# Minibinder variants against a putative purine operon regulator

The target was a putative regulator of the purine operon and putative translation initiation inhibitor from Clostridium sp. D5.

Target sequence: MKLEKGVNGKMELRKPVPAPYSSAVRADNLIFTSGHLPLDENGNKVEGGIIEQTHQVMKNLKATLEAEGSGLSKVVKATVLLRNRNDWAGMNEVYALYMEDNRPARTAITAGDMKLGSLLEIEVIARI

Starting binder: GSGPAERVARDLERRARRLIRELRAGKGGSLNKRAVEILELHIRHIRRKLRRVRADPGSPRARAEFEAAARSFERAIRRYSVQLANQ

This is the structural model for those sequences.
């Protein structure tokens, strides 16, 4: 955040600069999402472990895709980044609830630290 | 047939809906809201697996998938019952 002069001559906080990436980008008939984190609508990491955090990530992905006219049923590739390999089973349990009968190509690997100590991050490619 | 699967699914859904009522009445805020959402996902999931058992009662795959969904749902019910009890 930066200060800037307001209409009454006093210094005021101005809105943050937008991030240098998008939640989703279209290319032809495909949508590529950024990595989604287990953040609530206020940008705070949700409480709980891998079950709750995977739930929130999938909810966020669903919303991003639906805003673009797509959906989780149209996902063709998923990349799952986990902080702990022991969380694979819990992630997979909740992921399966959301993906239902869709079985996209998937990579699931461990990664280093993620923002706010998140246990996972997921990005997808989907059709429109 | 599909009778045993129907009984299992009906029992799990009944227990989950009782737990959902308790979570909604509790003071856990966003924790309880997320628990309710996850339990509702499990209800939809087991209903989908039950439909597959009904459509092909002799399928070992449909039965195995239903049984896995039931175990997963049971774990979720236990998890959120404990979470509620700790509030």
């Amino acid at each position: 955040m930066k200060l800037e002069k307001g209409v009454n001559g006093k210094m005021e906080l101005r809105k943050p600069v937008p991030a240098p990436y998008s939640s989703a980008v279209r290319a032809d008939n495909l949508i590529f999402t950024s990595g989604h984190l287990p953040l609530d609508e206020n940008g705070n990491k949700v409480e709980g472990g891998i079950i709750e955090q995977t739930h929130q990530v999938m909810k966020n992905l669903k919303a991003t895709l639906e805003a673009e006219g797509s959906g989780l049923s149209k996902v063709v590739k998923a990349t799952v980044l986990l902080r702990n390999r022991n969380d694979w089973a819990g992630m997979n349990e909740v992921y399966a609830l959301y993906m239902e009968d869709n079985r996209p190509a998937r990579t699931a690997i461990t990664a280093g630290d993620m923002k706010l100590g998140s246990l996972l991050e997921i990005e997808v490619i989907a059709r429109i | 047939g599909s009778g045993p699967a129907e009984r299992v699914a009906r029992d799990l859904e009944r227990r989950a809906r009782r737990l959902i009522r308790e979570l909604r009445a509790g003071k856990g805020g966003s924790l309880n809201k997320r628990a309710v959402e996850i339990l509702e996902l499990h209800i939809r999931h087991i209903r989908r697996k039950l439909r597959r058992v009904r459509a092909d009662p002799g399928s070992p795959r449909a039965r195995a998938e239903f049984e896995a969904a039931a175990r997963s749902f049971e774990r979720a019910i236990r998890r959120y019952s404990v979470q509620l009890a700790n509030q």

All structures, and all gains, losses and ties reported here, were computed rather than measured.

## The helical face of the target

The first variant changed binder Glu37 to Asp and Ser72 to Arg. Glu37 had hydrogen-bonded to target His55 and formed a salt bridge with Lys59, while Ser72 had hydrogen-bonded to target Glu93. The variant was predicted to bind far more weakly than its parent, the starting design, which was retained. Asp37 kept the same partners, and Arg72 touched Glu93 without the hydrogen bond. These small differences did not explain so large a drop.

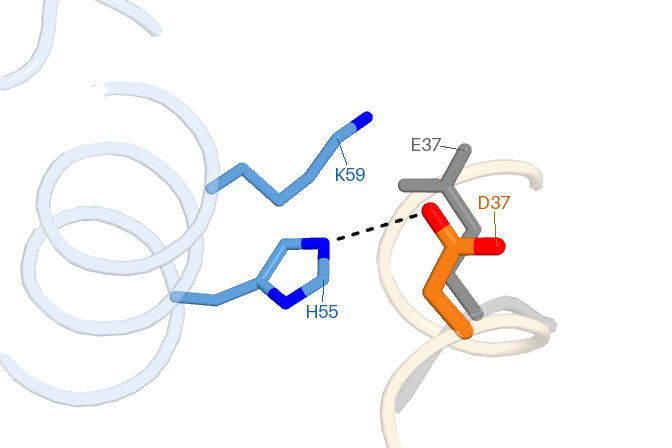
Glu37 to Asp beside target His55 and Lys59, with the old side chain gray, the new one orange and target residues blue. Only one of the repeated predictions is pictured each time, with dashes for its possible hydrogen bonds; a bond that most other predictions lack is treated as absent in the text.

Next came Arg34 to Lys and Leu41 to Phe in helix 2. Arg34 had rested on target Val46 and His55, and Leu41 on target Leu97 and Tyr98. Affinity was estimated to be much lower than the parent's. No reliable binding mode emerged, perhaps because a rigid ring crowded the hydrophobic patch that leucine had fitted.

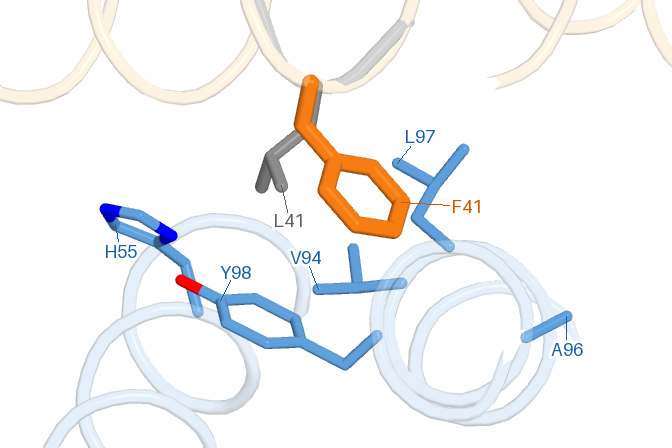
Leu41 to Phe, laid onto the parent's pose, with target His55, Val94, Ala96, Leu97 and Tyr98.

His45 to Phe was paired with Val82 to Ala. His45 had touched target Leu97, whereas Val82 had no lasting partner. The change was predicted to stabilize binding, and this variant became the parent. Phe45 covered target Ala96, Leu97 and Glu100, and Ala82 remained uninvolved. Binder Arg48 also settled against target Asp101, and binder Arg79 paired with target Glu93. A less polar ring plausibly suited Leu97, although neither edit was tested alone.

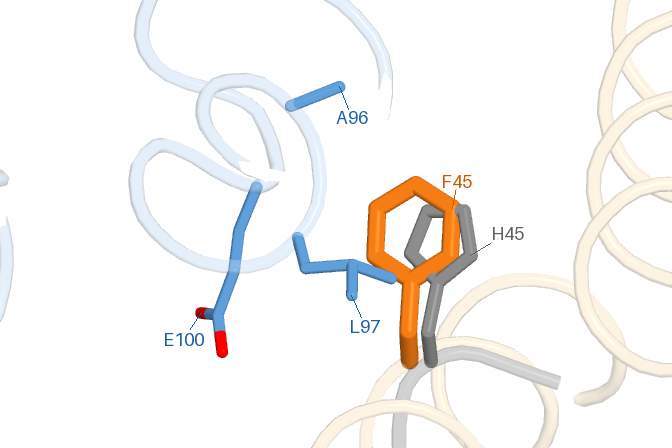
His45 to Phe with target Ala96, Leu97 and Glu100.

Ile38 to Val and Arg61 to Gln altered a residue lying on target His55 and another close to the like charge of target Arg103. Weaker binding than the parent's was expected, and the edits were dropped. Val38 touched target Ile51 and His55, Gln61 had no stable partner, and binder Phe45 left target Glu100. Any relief from repulsion apparently failed to offset the altered packing.

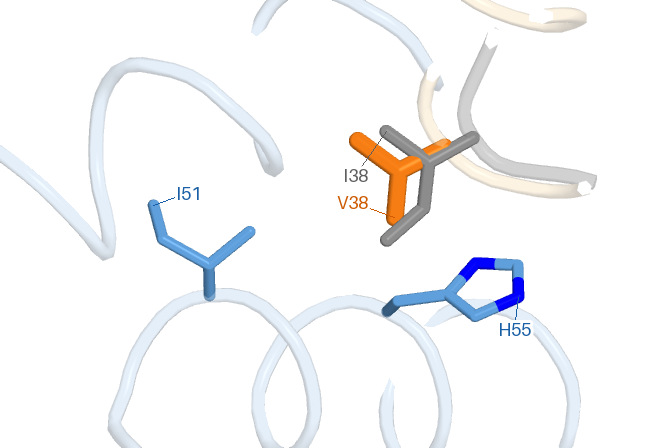
Ile38 to Val with target Ile51 and His55.

## The target's acidic loop and the interface margins

Phe45 to Tyr and Lys49 to Ile affected the ring over target Ala96, Leu97 and Glu100 and a salt bridge to target Asp101. Estimated affinity fell far below the parent's. Tyr45 kept only Leu97, Ile49 made no lasting contact, and binder Arg52 approached the like-charged target Arg103. Removing a positive charge beside the acidic loop probably contributed.

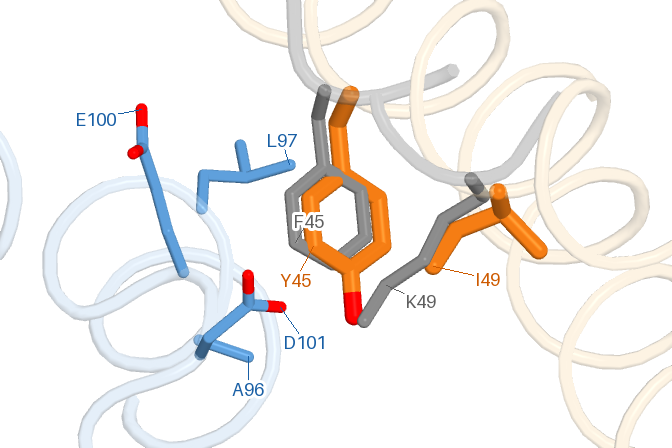
Phe45 to Tyr and Lys49 to Ile with target Ala96, Leu97, Glu100 and Asp101.

Lys27 to Pro, in a binder loop, accompanied Lys33 to Glu in helix 2. Neither lysine had consistently touched the target. The prediction was that the change destabilized binding, so the parent stayed. The new residues also lacked partners, and binder Arg79 lost its salt bridge to target Glu93. The cause was presumably indirect, through loop shape or overall charge.

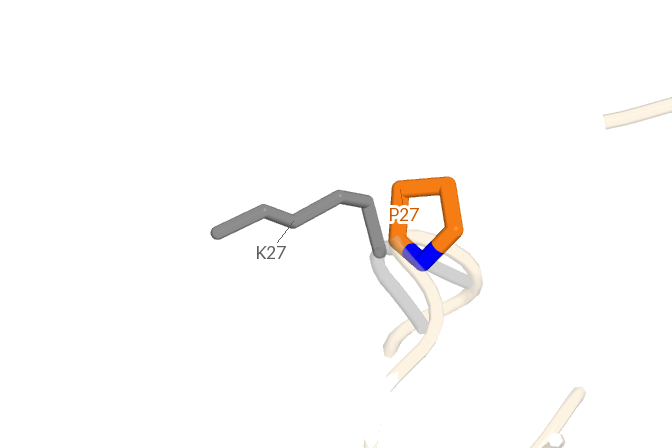
Lys27 to Pro, with no target residue near enough to be drawn.

Ser72 to Pro and Arg79 to Glu both lay in helix 3. Ser72 had hydrogen-bonded to target Glu93, and Arg79 had paired with Glu93 and rested on target Ile51. Binding was predicted to be on par with the parent, which was kept. Pro72 touched Glu93, and Glu79 disengaged. The polar contacts from these positions therefore seemed dispensable.

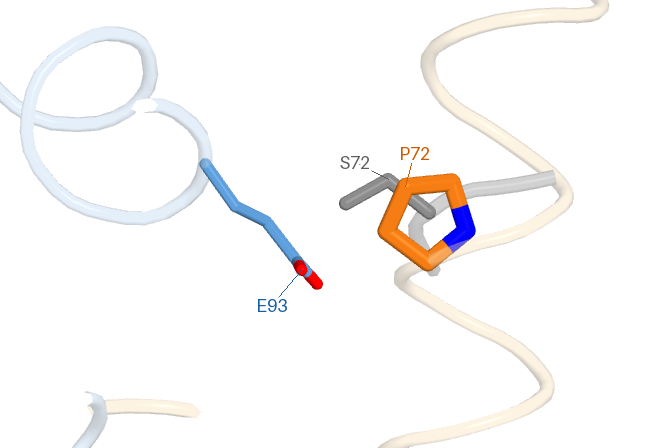
Ser72 to Pro beside target Glu93.

Arg44 to Leu and Lys49 to Phe replaced residues that formed salt bridges with target Glu100 and Asp101, respectively. The affinity estimate was much lower than the parent's. The binder shifted position, with Leu44 grazing target Leu97 and Phe49 lying on target Ala89, and binder Arg34, His42 and Phe45 lost contacts. The charge pairs had probably helped hold helix 2 in register.

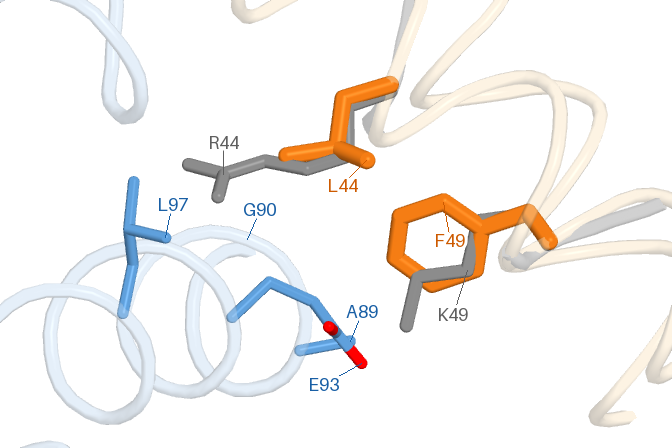
Lys49 to Phe and Arg44 to Leu, with the old binder laid onto the new pose, and target Ala89, Gly90, Glu93 and Leu97.

Another variant combined Phe45 to Val and Arg79 to Phe. Phe45 had covered target Ala96, Leu97 and Glu100, and Arg79 had engaged target Ile51 and Glu93. The pair was computed to be strongly destabilizing for binding. Val45 missed Ala96, Phe79 only brushed target Glu52, and binder Arg48 no longer lay against target Glu100 and Asp101. Valine may have been too short, and it also suits helices poorly.

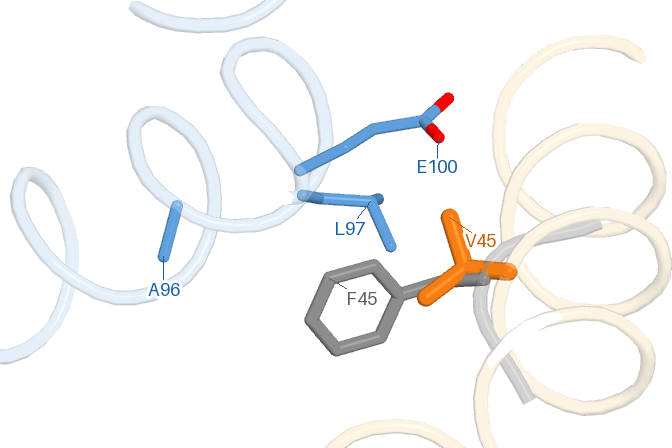
Phe45 to Val with target Ala96, Leu97 and Glu100.

Arg44 to Tyr and Arg48 to Tyr altered salt-bridge partners of target Glu100, with Arg48 also reaching target Asp101. The variant was expected to bind far more weakly than the parent. Its placement could not be modelled reliably, probably because neutral rings could not complement the loop's carboxylates.

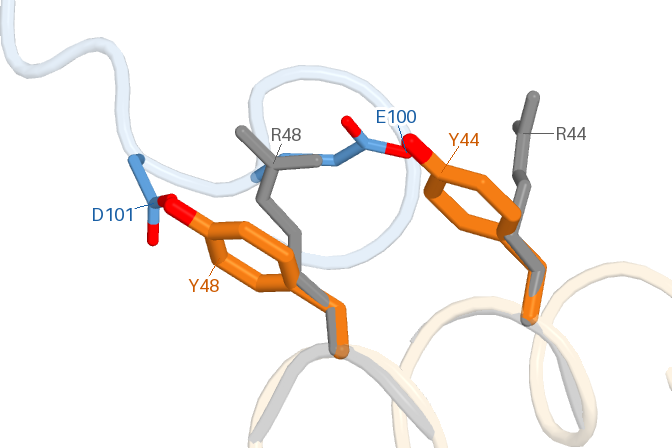
Arg48 to Tyr and Arg44 to Tyr, laid onto the parent's pose, with target Glu100 and Asp101.

Glu37 to Val was combined with Arg44 to Gln. Glu37 had engaged target His55 and Lys59, and Arg44 target Glu100. Affinity was estimated to be far below the parent's, and the edits were discarded. Again no dependable pose was found, consistent with the loss of charge pairing at separate sites along helix 2.

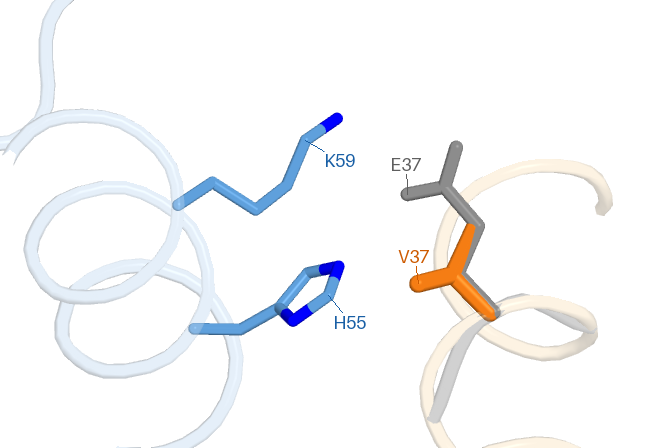
Glu37 to Val, laid onto the parent's pose, with target His55 and Lys59.

## The two ends of binder helix 2

Arg34 to Asn came with Tyr80 to Leu. Arg34 had lain across target Val46, Glu52 and His55, and Tyr80 had hydrogen-bonded to Glu52. The change was predicted to be neutral for binding and was not adopted. Asn34 still touched Glu52 and hydrogen-bonded to His55, while Leu80 had no partner. Position 34 apparently did not need a charge.

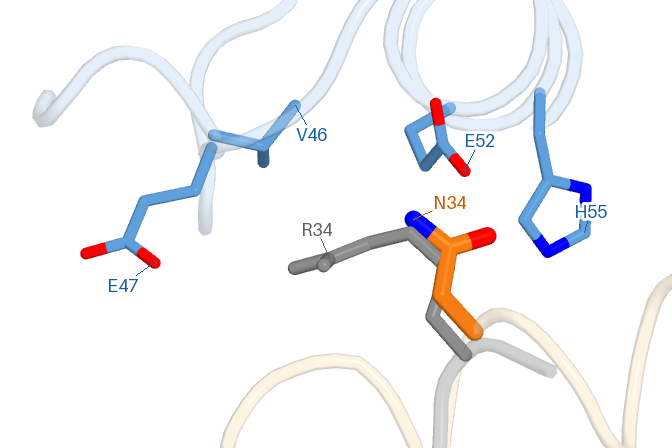
Arg34 to Asn with target Val46, Glu47, Glu52 and His55.

Arg34 to Leu and Lys49 to Arg revisited the residue over target Val46, Glu52 and His55 and the partner of target Asp101. Stronger binding was predicted, making this variant the new parent. Leu34 rested on Val46 and Glu52, and Arg49 preserved the salt bridge. Binder Leu31 and Ile38 gained contacts with target Glu47 and Glu52, respectively. Leucine may have let the helix sit closer, but the edits' contributions could not be separated.

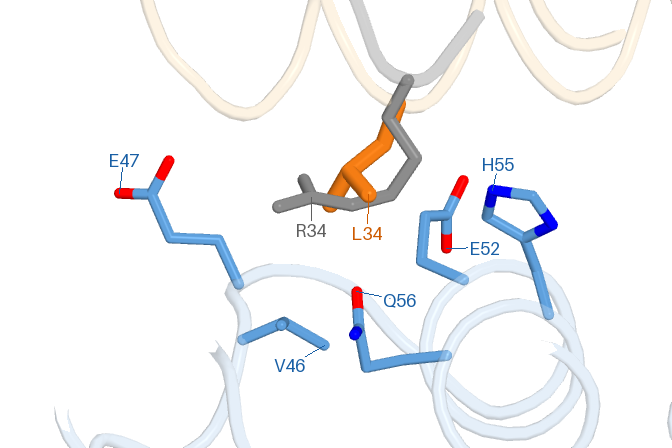
Arg34 to Leu with target Val46, Glu47, Glu52, His55 and Gln56.

Leu34 to Phe and Arg49 to Tyr placed rings where the parent had touched target Val46 and Glu52 and paired with target Asp101. Estimated affinity was far lower than the parent's. Phe34 kept its neighbours and added target His55, but Tyr49 merely skimmed target Glu100, Asp101 and Arg103. The missing salt bridge was a likely cause, as with isoleucine and phenylalanine at position 49.

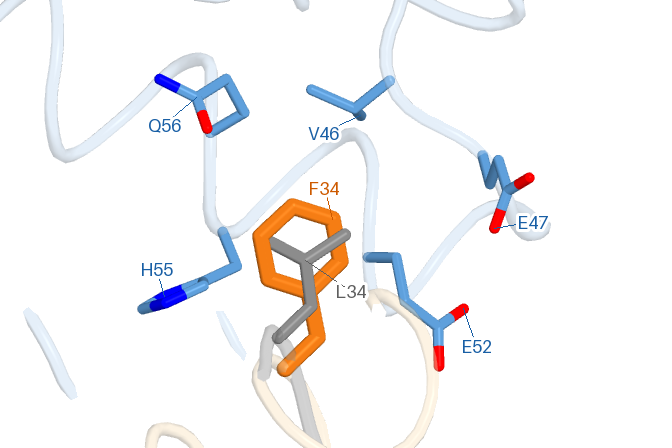
Leu34 to Phe with target Val46, Glu47, Glu52, His55 and Gln56.

Glu37 to His and Phe45 to Tyr changed the partner of target His55 and Lys59 and the ring that, in this parent, lay on target Leu97. The computed effect on binding was strongly destabilizing. Tyr45 reached target Ala96, Leu97 and Glu100, but His37 only grazed target His55 and Tyr98. Binder Ser30 lost its hydrogen bond to target Glu47, and binder Ile38 left target Ile51 and Glu52. Losing the carboxylate probably loosened that end of the helix.

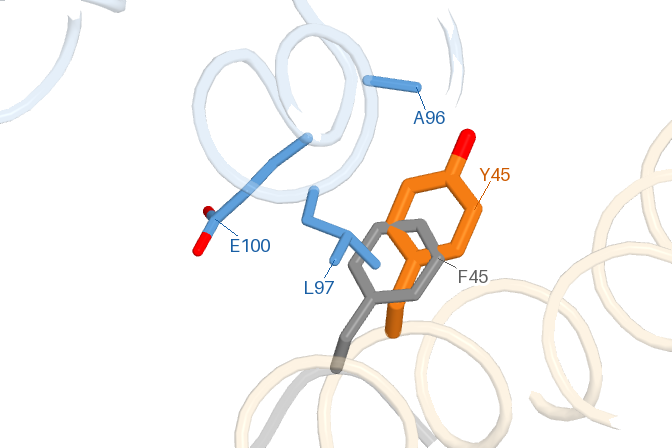
Phe45 to Tyr with target Ala96, Leu97 and Glu100.

## Helix 3 and the polar contacts of helix 2

Glu65 to Asp and Ser72 to Thr altered a salt bridge to target Arg103 and a faint contact with target Glu93. Binding was expected to match that of the parent, which stayed in place. The shorter Asp65 lost its partner, while Thr72 rested on Glu93. The salt bridge seemed to contribute little.

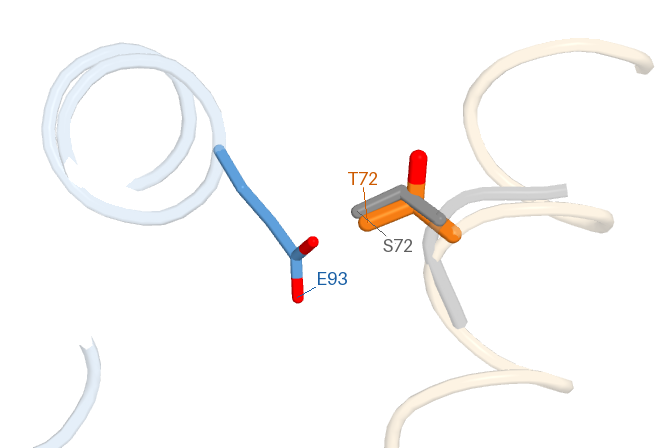
Ser72 to Thr beside target Glu93.

Arg52 to Lys and Tyr80 to Val concerned a salt bridge to target Asp101 and a hydrogen bond to target Glu52. Affinity was estimated to be close to the parent's, and neither edit was kept. Lys52 maintained the bridge, and Val80 made no lasting contact. Either basic residue apparently served, and the tyrosine again looked optional.

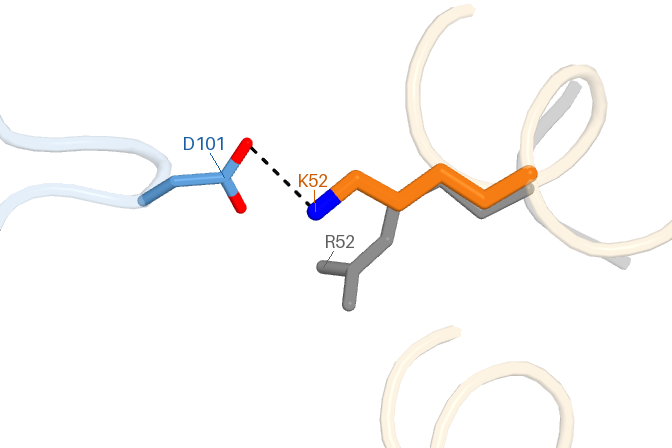
Arg52 to Lys beside target Asp101.

Phe45 to His and Arg49 to Lys restored the original residues facing target Leu97 and Asp101. The reversal was predicted to be neutral for binding, and the parent was retained. Both contacts survived. This suggested that Leu34 mattered more than Arg49 in the earlier gain, and it cast doubt on how much Phe45 contributed.

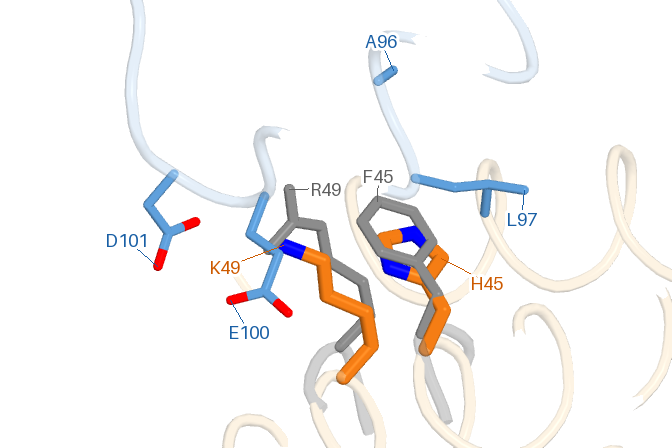
Phe45 to His and Arg49 to Lys with target Ala96, Leu97, Glu100 and Asp101.

Glu37 to Gln was paired with Ile38 to Arg. Glu37 had engaged target His55 and Lys59, and Ile38 had lain against target Ile51, Glu52 and His55. Far weaker binding than the parent's was predicted. Gln37 scarcely reached Lys59, Arg38 kept only His55, and binder Ser30, Leu31 and Leu34 lost contacts. A neutral amide could not form the salt bridge, and arginine probably fitted poorly beside Ile51.

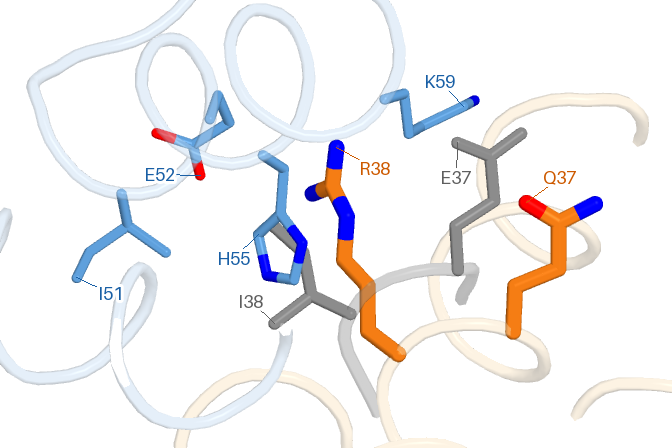
Ile38 to Arg and Glu37 to Gln with target Ile51, Glu52, His55 and Lys59.

## What the target wanted from a binder

The best design carried Arg34 to Leu, His45 to Phe, Lys49 to Arg and Val82 to Ala. It was predicted to bind far better than the starting design, with a confidently modelled interface.

Final binder: GSGPAERVARDLERRARRLIRELRAGKGGSLNKLAVEILELHIRFIRRRLRRVRADPGSPRARAEFEAAARSFERAIRRYSAQLANQ

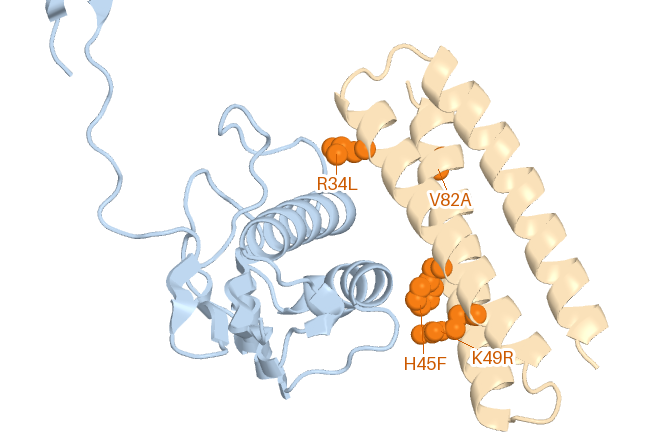
The final complex, with the target pale blue, the binder pale orange and side chains differing from the start as orange spheres.

The predictions favored an interface carried by binder helix 2, with a hydrophobic stripe of Leu34, Ile38, Leu41 and Phe45 running from target Val46 and Ile51 to Leu97 and Tyr98. Histidine could also serve at position 45. Glutamate was favored at position 37, facing target His55 and Lys59, and basic residues at positions 44, 48, 49 and 52, facing target Glu100 and Asp101. Lysine and arginine both suited positions 49 and 52. Helix 3 was more forgiving, tolerating the loss of polar contacts at positions 65, 72, 79 and 80.

The predictions argued against replacing Glu37, even with aspartate, and against removing positive charge opposite the acidic loop. Variants with Phe41, with Tyr or Val at position 45, or with Val or Arg at position 38 also fared worse. Because every variant carried paired edits, these preferences were inferences, firmest where several variants agreed.